The target was a DUF7770 domain-containing protein from Aspergillus, of which the sequence used here may be a single domain.

Target sequence: MSTLLTEEDYALPVNYIRVIIEVPETGHESDTYSGSHPSIYLLISDSGSVRLNMFRARPDDTMGTYALERCLYRCIDYPLKVVDLSAAKGITVGDVIRLIEGKGRDRYELADSGTGCRFWVKTLIDDLNAAGYIDESGAEVAQAQNSLYKNYRMEDEDSEYEEMVPGEFI

The site took in the target's N-terminal segment, a central strand with nearby loops, and a charged patch where a helix gave way to a loop. The binder was a 67-residue minibinder, whose first strand began against the N-terminal segment and whose sixth lay along the central strand.

Starting binder: SATLFERDDEFILRFNGEEYRIPPSREERSEVVLTLKDGDETLTVTVFTKYNPETGERLAYRRIAPQ

Predicted starting complex, target first:
């Protein structure tokens, strides 16, 4: 179950920055089927998560649709991959959102290939790391980001390295 | 930047210190388009809303584009 954030949600402390990679829903987001769709879940104390997502809402959209959701869950039922990065002590949901939106990351032109959402997630992780919001070594962050380069199709033979095609921030 | 959140069963878009109320809707899908200025730039901000009549869940997302 998900809802829009309330103002009170912004004060919630973040324990982990979780990347979840999933099979895109056919027709729902009208995204391409190059393999997978990543999004970020901010795990909060004692009550689920906040999801940060960038997706193509309609097939002919050139600009991505930015979504923030308050989730009563910390993971979906059938993830392709889950990667956690420890959040720096004292970081709140609001700290993260203000950083991302202050850098203009909510204004994103999608790539034609449908793989531009992986670049969006990578960029957010880079921003958070550079700001000191991630309590992991540079090597650990890089290793976690490597998951974004894999094509996690439902077929066993299709789990291969896939080049990341960037979109553009405007 | 544009922050979208819920206050008192309404959706609020906060942009550059100003708040814009997004009219409530019981349609399964709805769309509100705003034209906003950010310095010298004019932006089209589309707020998509979803309503699930079986659960009562309401969600909103937004897309920011140059005009």
């Amino acid at each position: 179950m998900s809802t829009l954030l309330t103002e009170e949600d912004y004060a919630l402390p973040v324990n982990y920055i979780r990347v979840i990679i999933e099979v895109p829903e056919t027709g729902h987001e009208s995204d391409t089927y190059s393999g997978s769709h990543p999004s970020i879940y901010l795990l909060i104390s004692d009550s689920g998560s906040v999801r940060l997502n960038m997706f193509r809402a309609r097939p002919d959209d050139t600009m991505g649709t930015y979504a923030l959701e308050r989730c009563l869950y910390r993971c979906i039922d059938y993830p392709l991959k889950v990667v956690d990065l420890s959040a720096a002590k004292g970081i709140t949901v609001g700290d993260v959102i203000r950083l991302i939106e202050g850098k203009g990351r909510d204004r994103y032109e999608l790539a034609d290939s449908g793989t531009g959402c992986r670049f969006w997630v990578k960029t957010l992780i880079d921003d958070l790391n550079a700001a000191g919001y991630i309590d992991e070594s540079g090597a650990e962050v890089a290793q976690a980001q490597n998951s974004l380069y894999k094509n996690y199709r439902m077929e066993d033979e299709d789990s291969e390295y896939e080049e990341m095609v960037p979109g553009e921030f405007i | 930047s544009a922050t979208l959140f819920e206050r008192d069963d309404e959706f609020i878009l906060r942009f550059n210190g100003e708040e814009y109320r997004i009219p409530p809707s019981r349609e399964e899908r709805s769309e509100v388009v705003l034209t906003l200025k950010d310095g010298d730039e004019t932006l089209t901000v589309t707020v998509f809303t979803k309503y699930n009549p079986e659960t009562g869940e309401r969600l909103a997302y937004r897309r920011i584009a140059p005009q």

All structures were computed, and each effect on binding was judged from a predicted interface, not measured. Each step made a substitution in the template, meaning the best design up to that point.

## Step 1: A60Q

The A60Q variant was predicted to be strongly detrimental and was dropped. Binder A60, on the sixth strand, had rested against target L4. With glutamine there, the binder could not be placed reliably, which suggested that a longer, polar side chain did not fit beside that leucine.

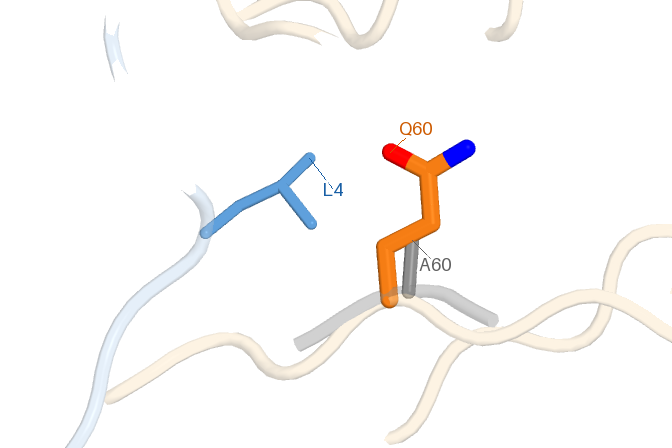
A60Q overlaid on the template's pose near target L4, with the old side chain gray, the new one orange and target residues blue. Only one of the repeated predictions is pictured each time, with dashes for its possible hydrogen bonds; some don't hold up in repeat predictions, and the text doesn't count them.

## Step 2: L43F

With L43F, the binder was expected to bind less tightly, so leucine stayed. Either side chain at this fifth-strand position only grazed target R107. Elsewhere, binder E41 lost its salt bridge to target R107 and binder R62 its packing against target D106, while binder R63 gained contact with target G64. The bulky ring may have disturbed its neighbors.

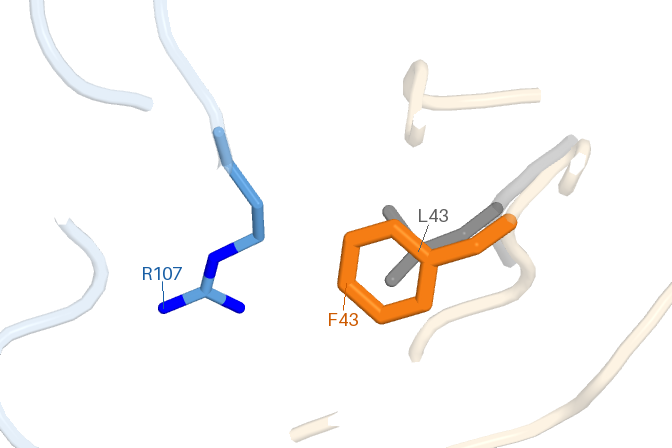
L43F beside target R107.

## Step 3: R62F

Predicted binding deteriorated sharply after R62F, and the template was unchanged. Binder R62, on the sixth strand, had shared a backbone hydrogen bond with target Y66, lain against target Y66 and D106, and formed salt bridges with target E101 and D106. The variant gave no dependable model of the complex, perhaps because phenylalanine offered those acidic residues no polar partner.

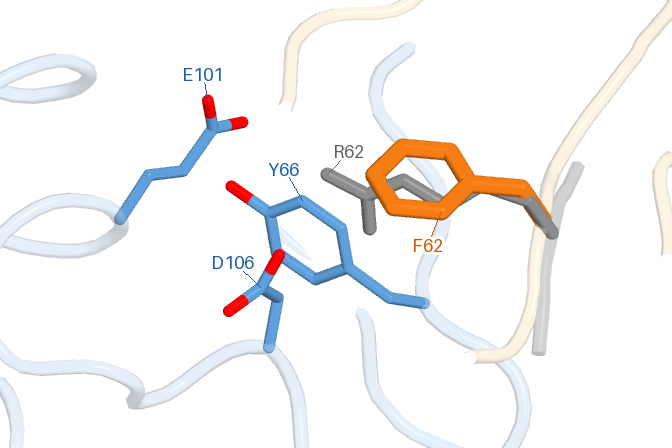
R62F overlaid on the template's pose, with target Y66, E101 and D106.

## Step 4: E6Q

E6Q, as modeled, appeared to enhance binding and was carried forward. Binder E6, on the first strand, had touched target L4 and shared a backbone hydrogen bond with target L5. Glutamine kept both, and added packing against target T6 and a hydrogen bond to the backbone of target L4. Its amide can donate a hydrogen bond where a carboxylate cannot, which probably explained the gain.

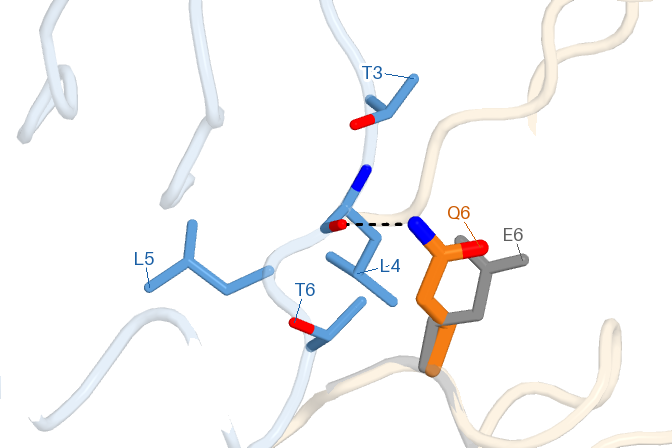
E6Q among target T3, L4, L5 and T6.

## Step 5: L4I

The computed verdict on L4I was a large loss relative to the E6Q template, which stood. Both leucine and isoleucine at this first-strand position met target L4, but binder Q6 lost its hydrogen bond to that residue's backbone and its contact with target T6. Isoleucine branches closer to the main chain and may have shifted the strand.

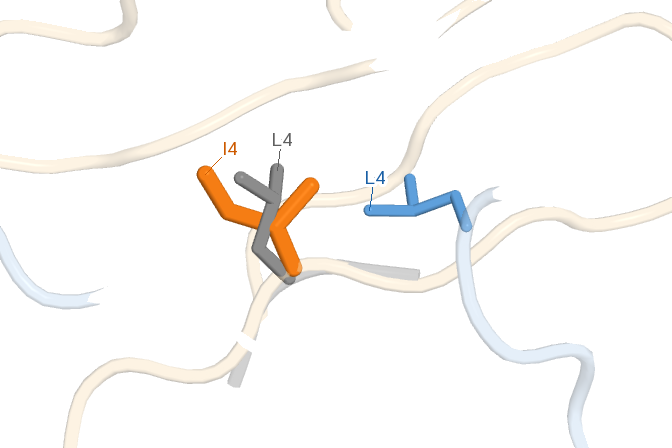
Binder L4I facing target L4.

## Step 6: I64V

Weaker binding was expected with I64V, and it was set aside. Binder I64, on the sixth strand, leaned on target R107, as did the valine. Valine is one carbon smaller and may have covered the arginine less fully, but no lost contact accounted for the result.

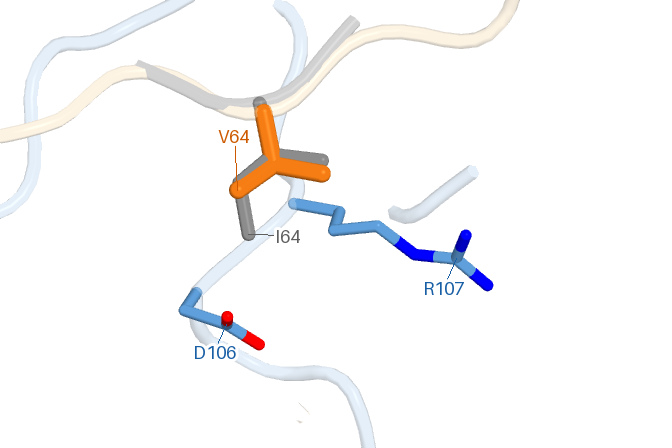
I64V with target D106 and R107.

## Step 7: R14H

After R14H, modeled binding declined, so arginine was retained. From the second strand, binder R14 had formed a salt bridge with target E7. Histidine, shorter and mostly uncharged, made no lasting contact with the target, and the missing charge pair was the likely cost. Binder R62 also stopped packing against target D106.

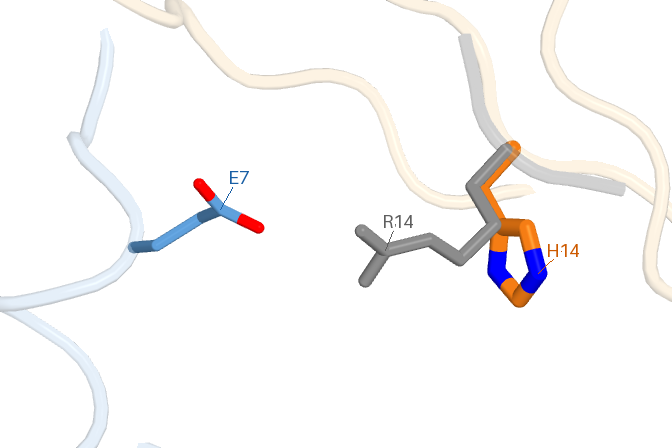
R14H near target E7.

## Step 8: F5Y

In the model, F5Y appeared to impair binding, and it was not kept. Binder F5, on the first strand, lay against target E7, and tyrosine did the same. The contacts did not show why the added hydroxyl was unfavorable.

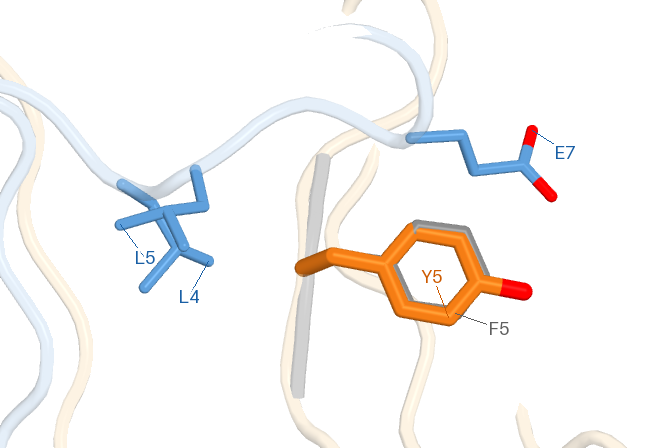
F5Y alongside target L4, L5 and E7.

## Step 9: L4R

The L4R variant was computed to be highly detrimental and was discarded. Binder L4 had made a hydrophobic contact with target L4, whereas arginine left the binder without a convincing placement. Together with L4I, this suggested that the position needed both the nonpolar character and the particular shape of leucine.

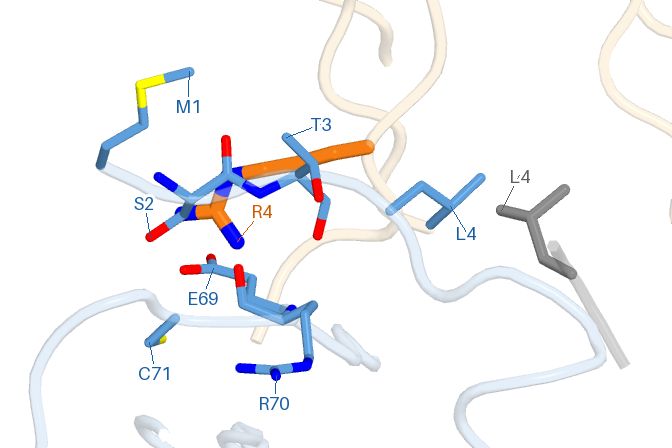
Binder L4R overlaid on the template's pose, with target M1 to L4 and E69 to C71.

## Step 10: R63K

With R63K, the binder was expected to bind more tightly, and the template became E6Q/R63K. Binder R63, on the sixth strand, had formed a salt bridge with target D61 and touched target M63. Lysine preserved both and also packed against D61, so the slimmer cation may have fitted this loop better. The gain came even though binder R62 lost its salt bridge to target E101.

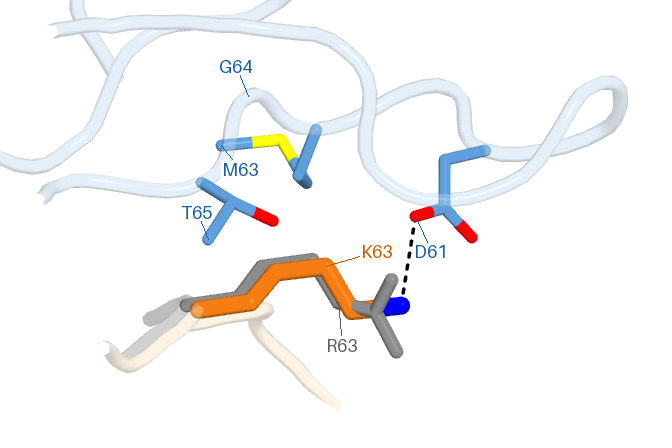
R63K beside target D61, M63, G64 and T65.

## Step 11: Q6L

Predicted binding weakened after Q6L, and glutamine stayed. Leucine kept the main-chain hydrogen bond with target L5, but gave up the bond to the backbone of target L4 and the packing against target L4 and T6. Contact gained between binder P66 and target I170 did not compensate. This again pointed to the amide as the useful feature.

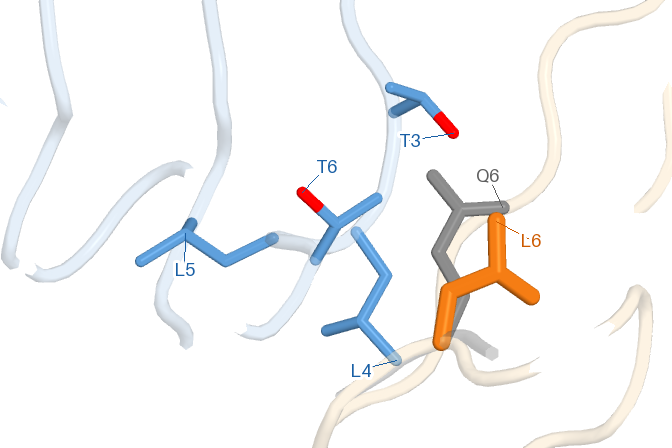
Q6L among target T3, L4, L5 and T6.

## Step 12: R62Y

When modeled, R62Y appeared to strengthen binding, making E6Q/R63K/R62Y the template. Tyrosine preserved the backbone hydrogen bond with target Y66 and the packing against target Y66 and D106, and replaced the salt bridge to D106 with a hydrogen bond. Elsewhere, binder T3 gained a hydrogen bond to target Y10, binder E57 gained one to the backbone of target M1, and binder P66 met target I170.

The contrast with R62F suggested that a ring suited this position if it carried a donor for target D106. The two substitutions were made on different templates, however, so the hydroxyl's contribution was not isolated.

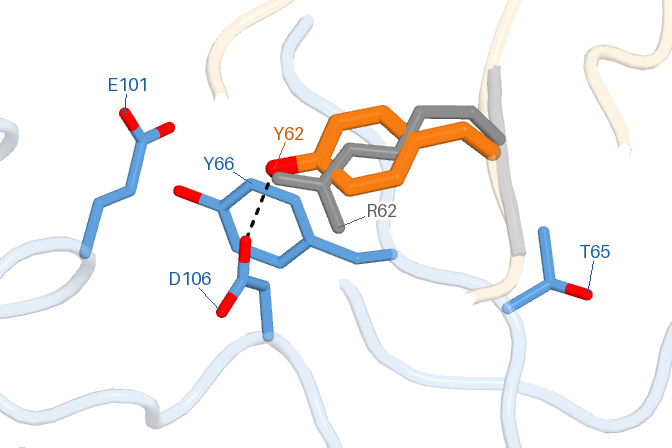
R62Y with target T65, Y66, E101 and D106.

## Step 13: Y61S

The Y61S variant was predicted to be inconsequential and was not adopted. Binder Y61, on the sixth strand, had covered target F55, T65 and A67. Serine still touched F55 and A67, while binder E57 lost its hydrogen bond to target M1. The large ring apparently contributed less than its contacts implied.

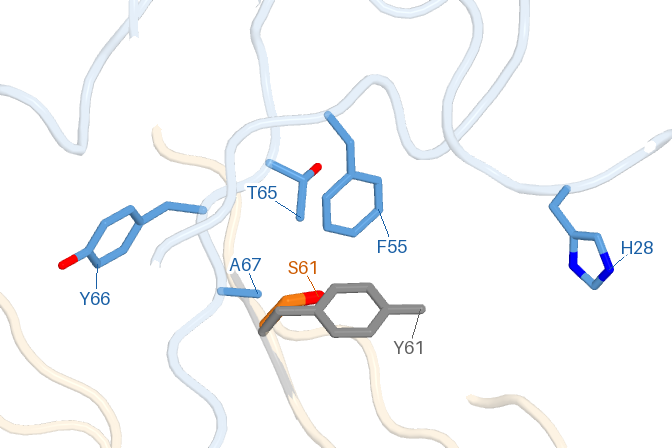
Y61S near target H28, F55, T65, Y66 and A67.

## Step 14: E57L

With E57L, the binder was expected to bind about as tightly, and the template stood. Binder E57, on the sixth strand, had hydrogen-bonded to the backbone of target M1, and leucine rested against that residue instead. Either the exchange was even or this end of the target mattered little.

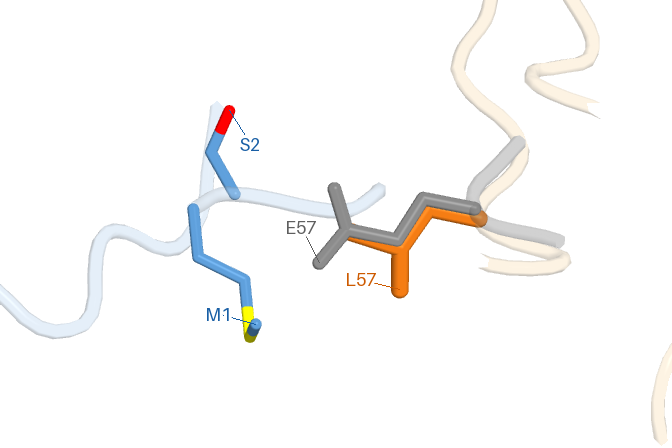
E57L beside target M1 and S2.

## Step 15: F5Y

Computed binding fell steeply when F5Y was repeated on the E6Q/R63K/R62Y template, so phenylalanine remained. This time tyrosine hydrogen-bonded to target E7 as well as lying against it. However, binder T3 lost its hydrogen bond to target Y10, and binder Q6 lost those to target T3 and the backbone of target L4. Accommodating the hydroxyl may have pulled the first strand out of position.

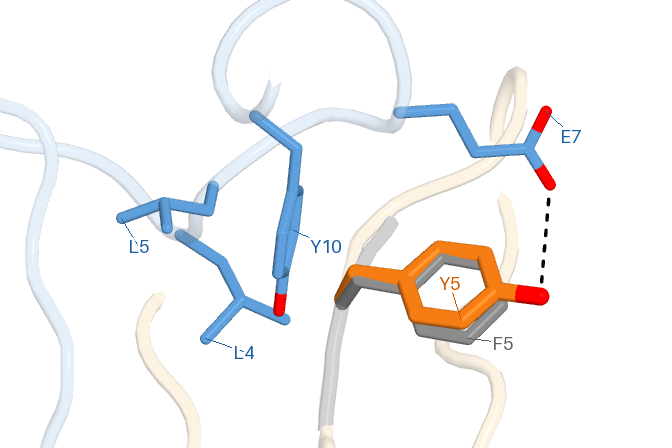
F5Y alongside target L4, L5, E7 and Y10.

## Step 16: R7A

R7A appeared in the model to impair binding severely and was dropped. Binder R7, on the first strand, had formed a salt bridge with target E7, whereas alanine had no persistent target contact. Binder Q6 also lost its hydrogen bonds to target T3 and L4 and its packing against target T6. The arginine probably helped hold its neighbor in place.

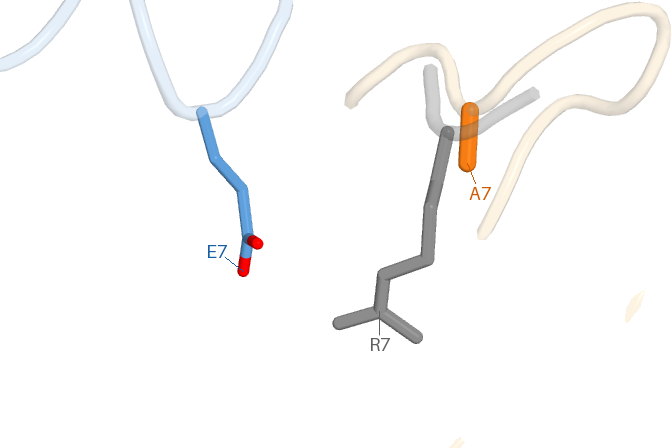
Binder R7A facing target E7.

## Step 17: L43M

The computed verdict on L43M was neutral, and leucine was kept. Methionine likewise only brushed target R107. Binder E41 lost its salt bridge to R107, and binder E57 its hydrogen bond to target M1. Since L43F had broken the same bridge, that loss alone seemed unlikely to explain its penalty; flexible methionine may have been easier to accommodate than a ring.

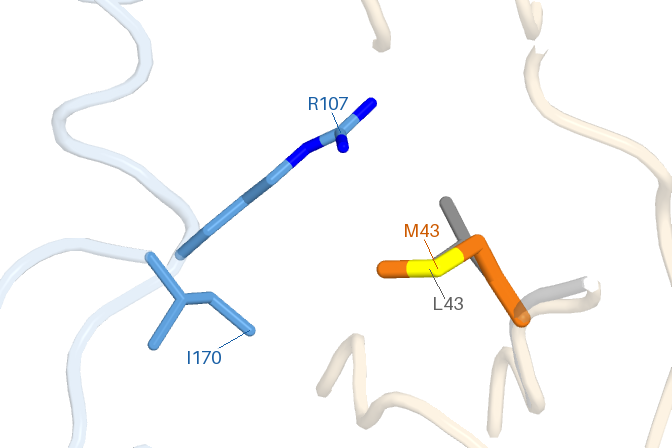
L43M near target R107 and I170.

## Step 18: R29K

With R29K, binding was expected to be much the same, and the template did not change. Binder R29, on the fourth strand, had hydrogen-bonded to target H28, while lysine found no stable partner on the target. The bond between binder E57 and target M1 also disappeared. Neither interaction seemed important.

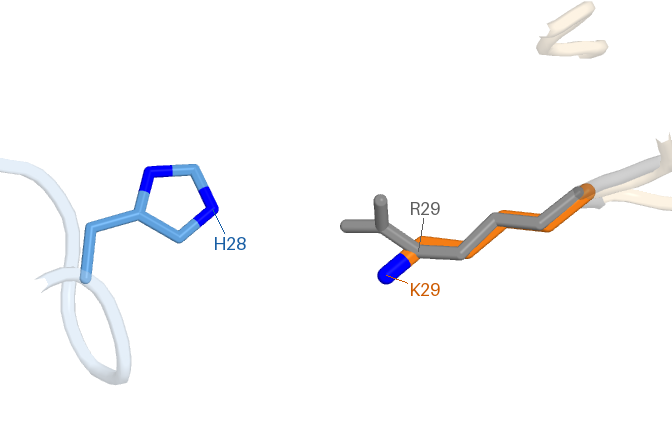
R29K beside target H28.

## The resulting design

The best design was E6Q/R63K/R62Y. It had a confidently modeled interface and was predicted to bind far better than the starting binder.

Final binder: SATLFQRDDEFILRFNGEEYRIPPSREERSEVVLTLKDGDETLTVTVFTKYNPETGERLAYYKIAPQ

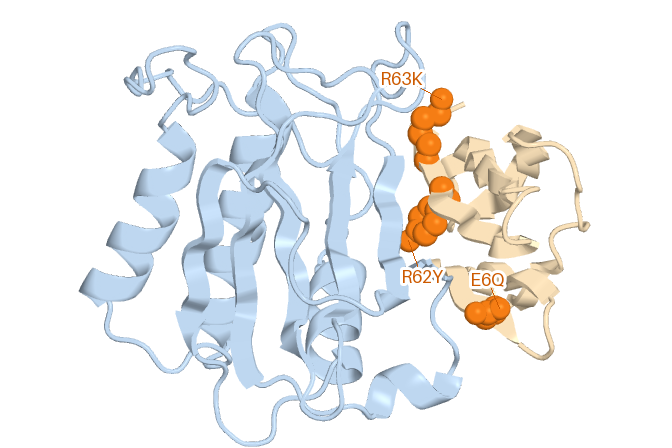
The whole complex, with the target pale blue, the binder pale orange and the side chains of E6Q/R63K/R62Y as orange spheres.

## What the target wanted from a binder

Along the target's N-terminal segment, the predictions favored a closely fitted first strand. Target L4 was best served by leucine at binder position 4 and a small alanine at 60, with glutamine at 6 bonding to its backbone. Around target E7, they favored phenylalanine at binder position 5 and arginines at 7 and 14.

On the sixth strand, the predictions favored tyrosine at binder position 62, combining packing against target Y66 with a hydrogen bond to target D106. They also favored lysine at binder position 63 for target D61, and isoleucine at 64 against target R107. Binder positions 29, 57 and 61 each tolerated the one alternative tried.

The changes to avoid in the binder, by these predictions, were a long polar side chain at 60, beta branching or positive charge at 4, a hydroxyl on the ring at 5, and loss of the amide at 6 or of the charge at 7 or 14. Phenylalanine at 43 or 62 and the smaller valine at 64 were also disfavored.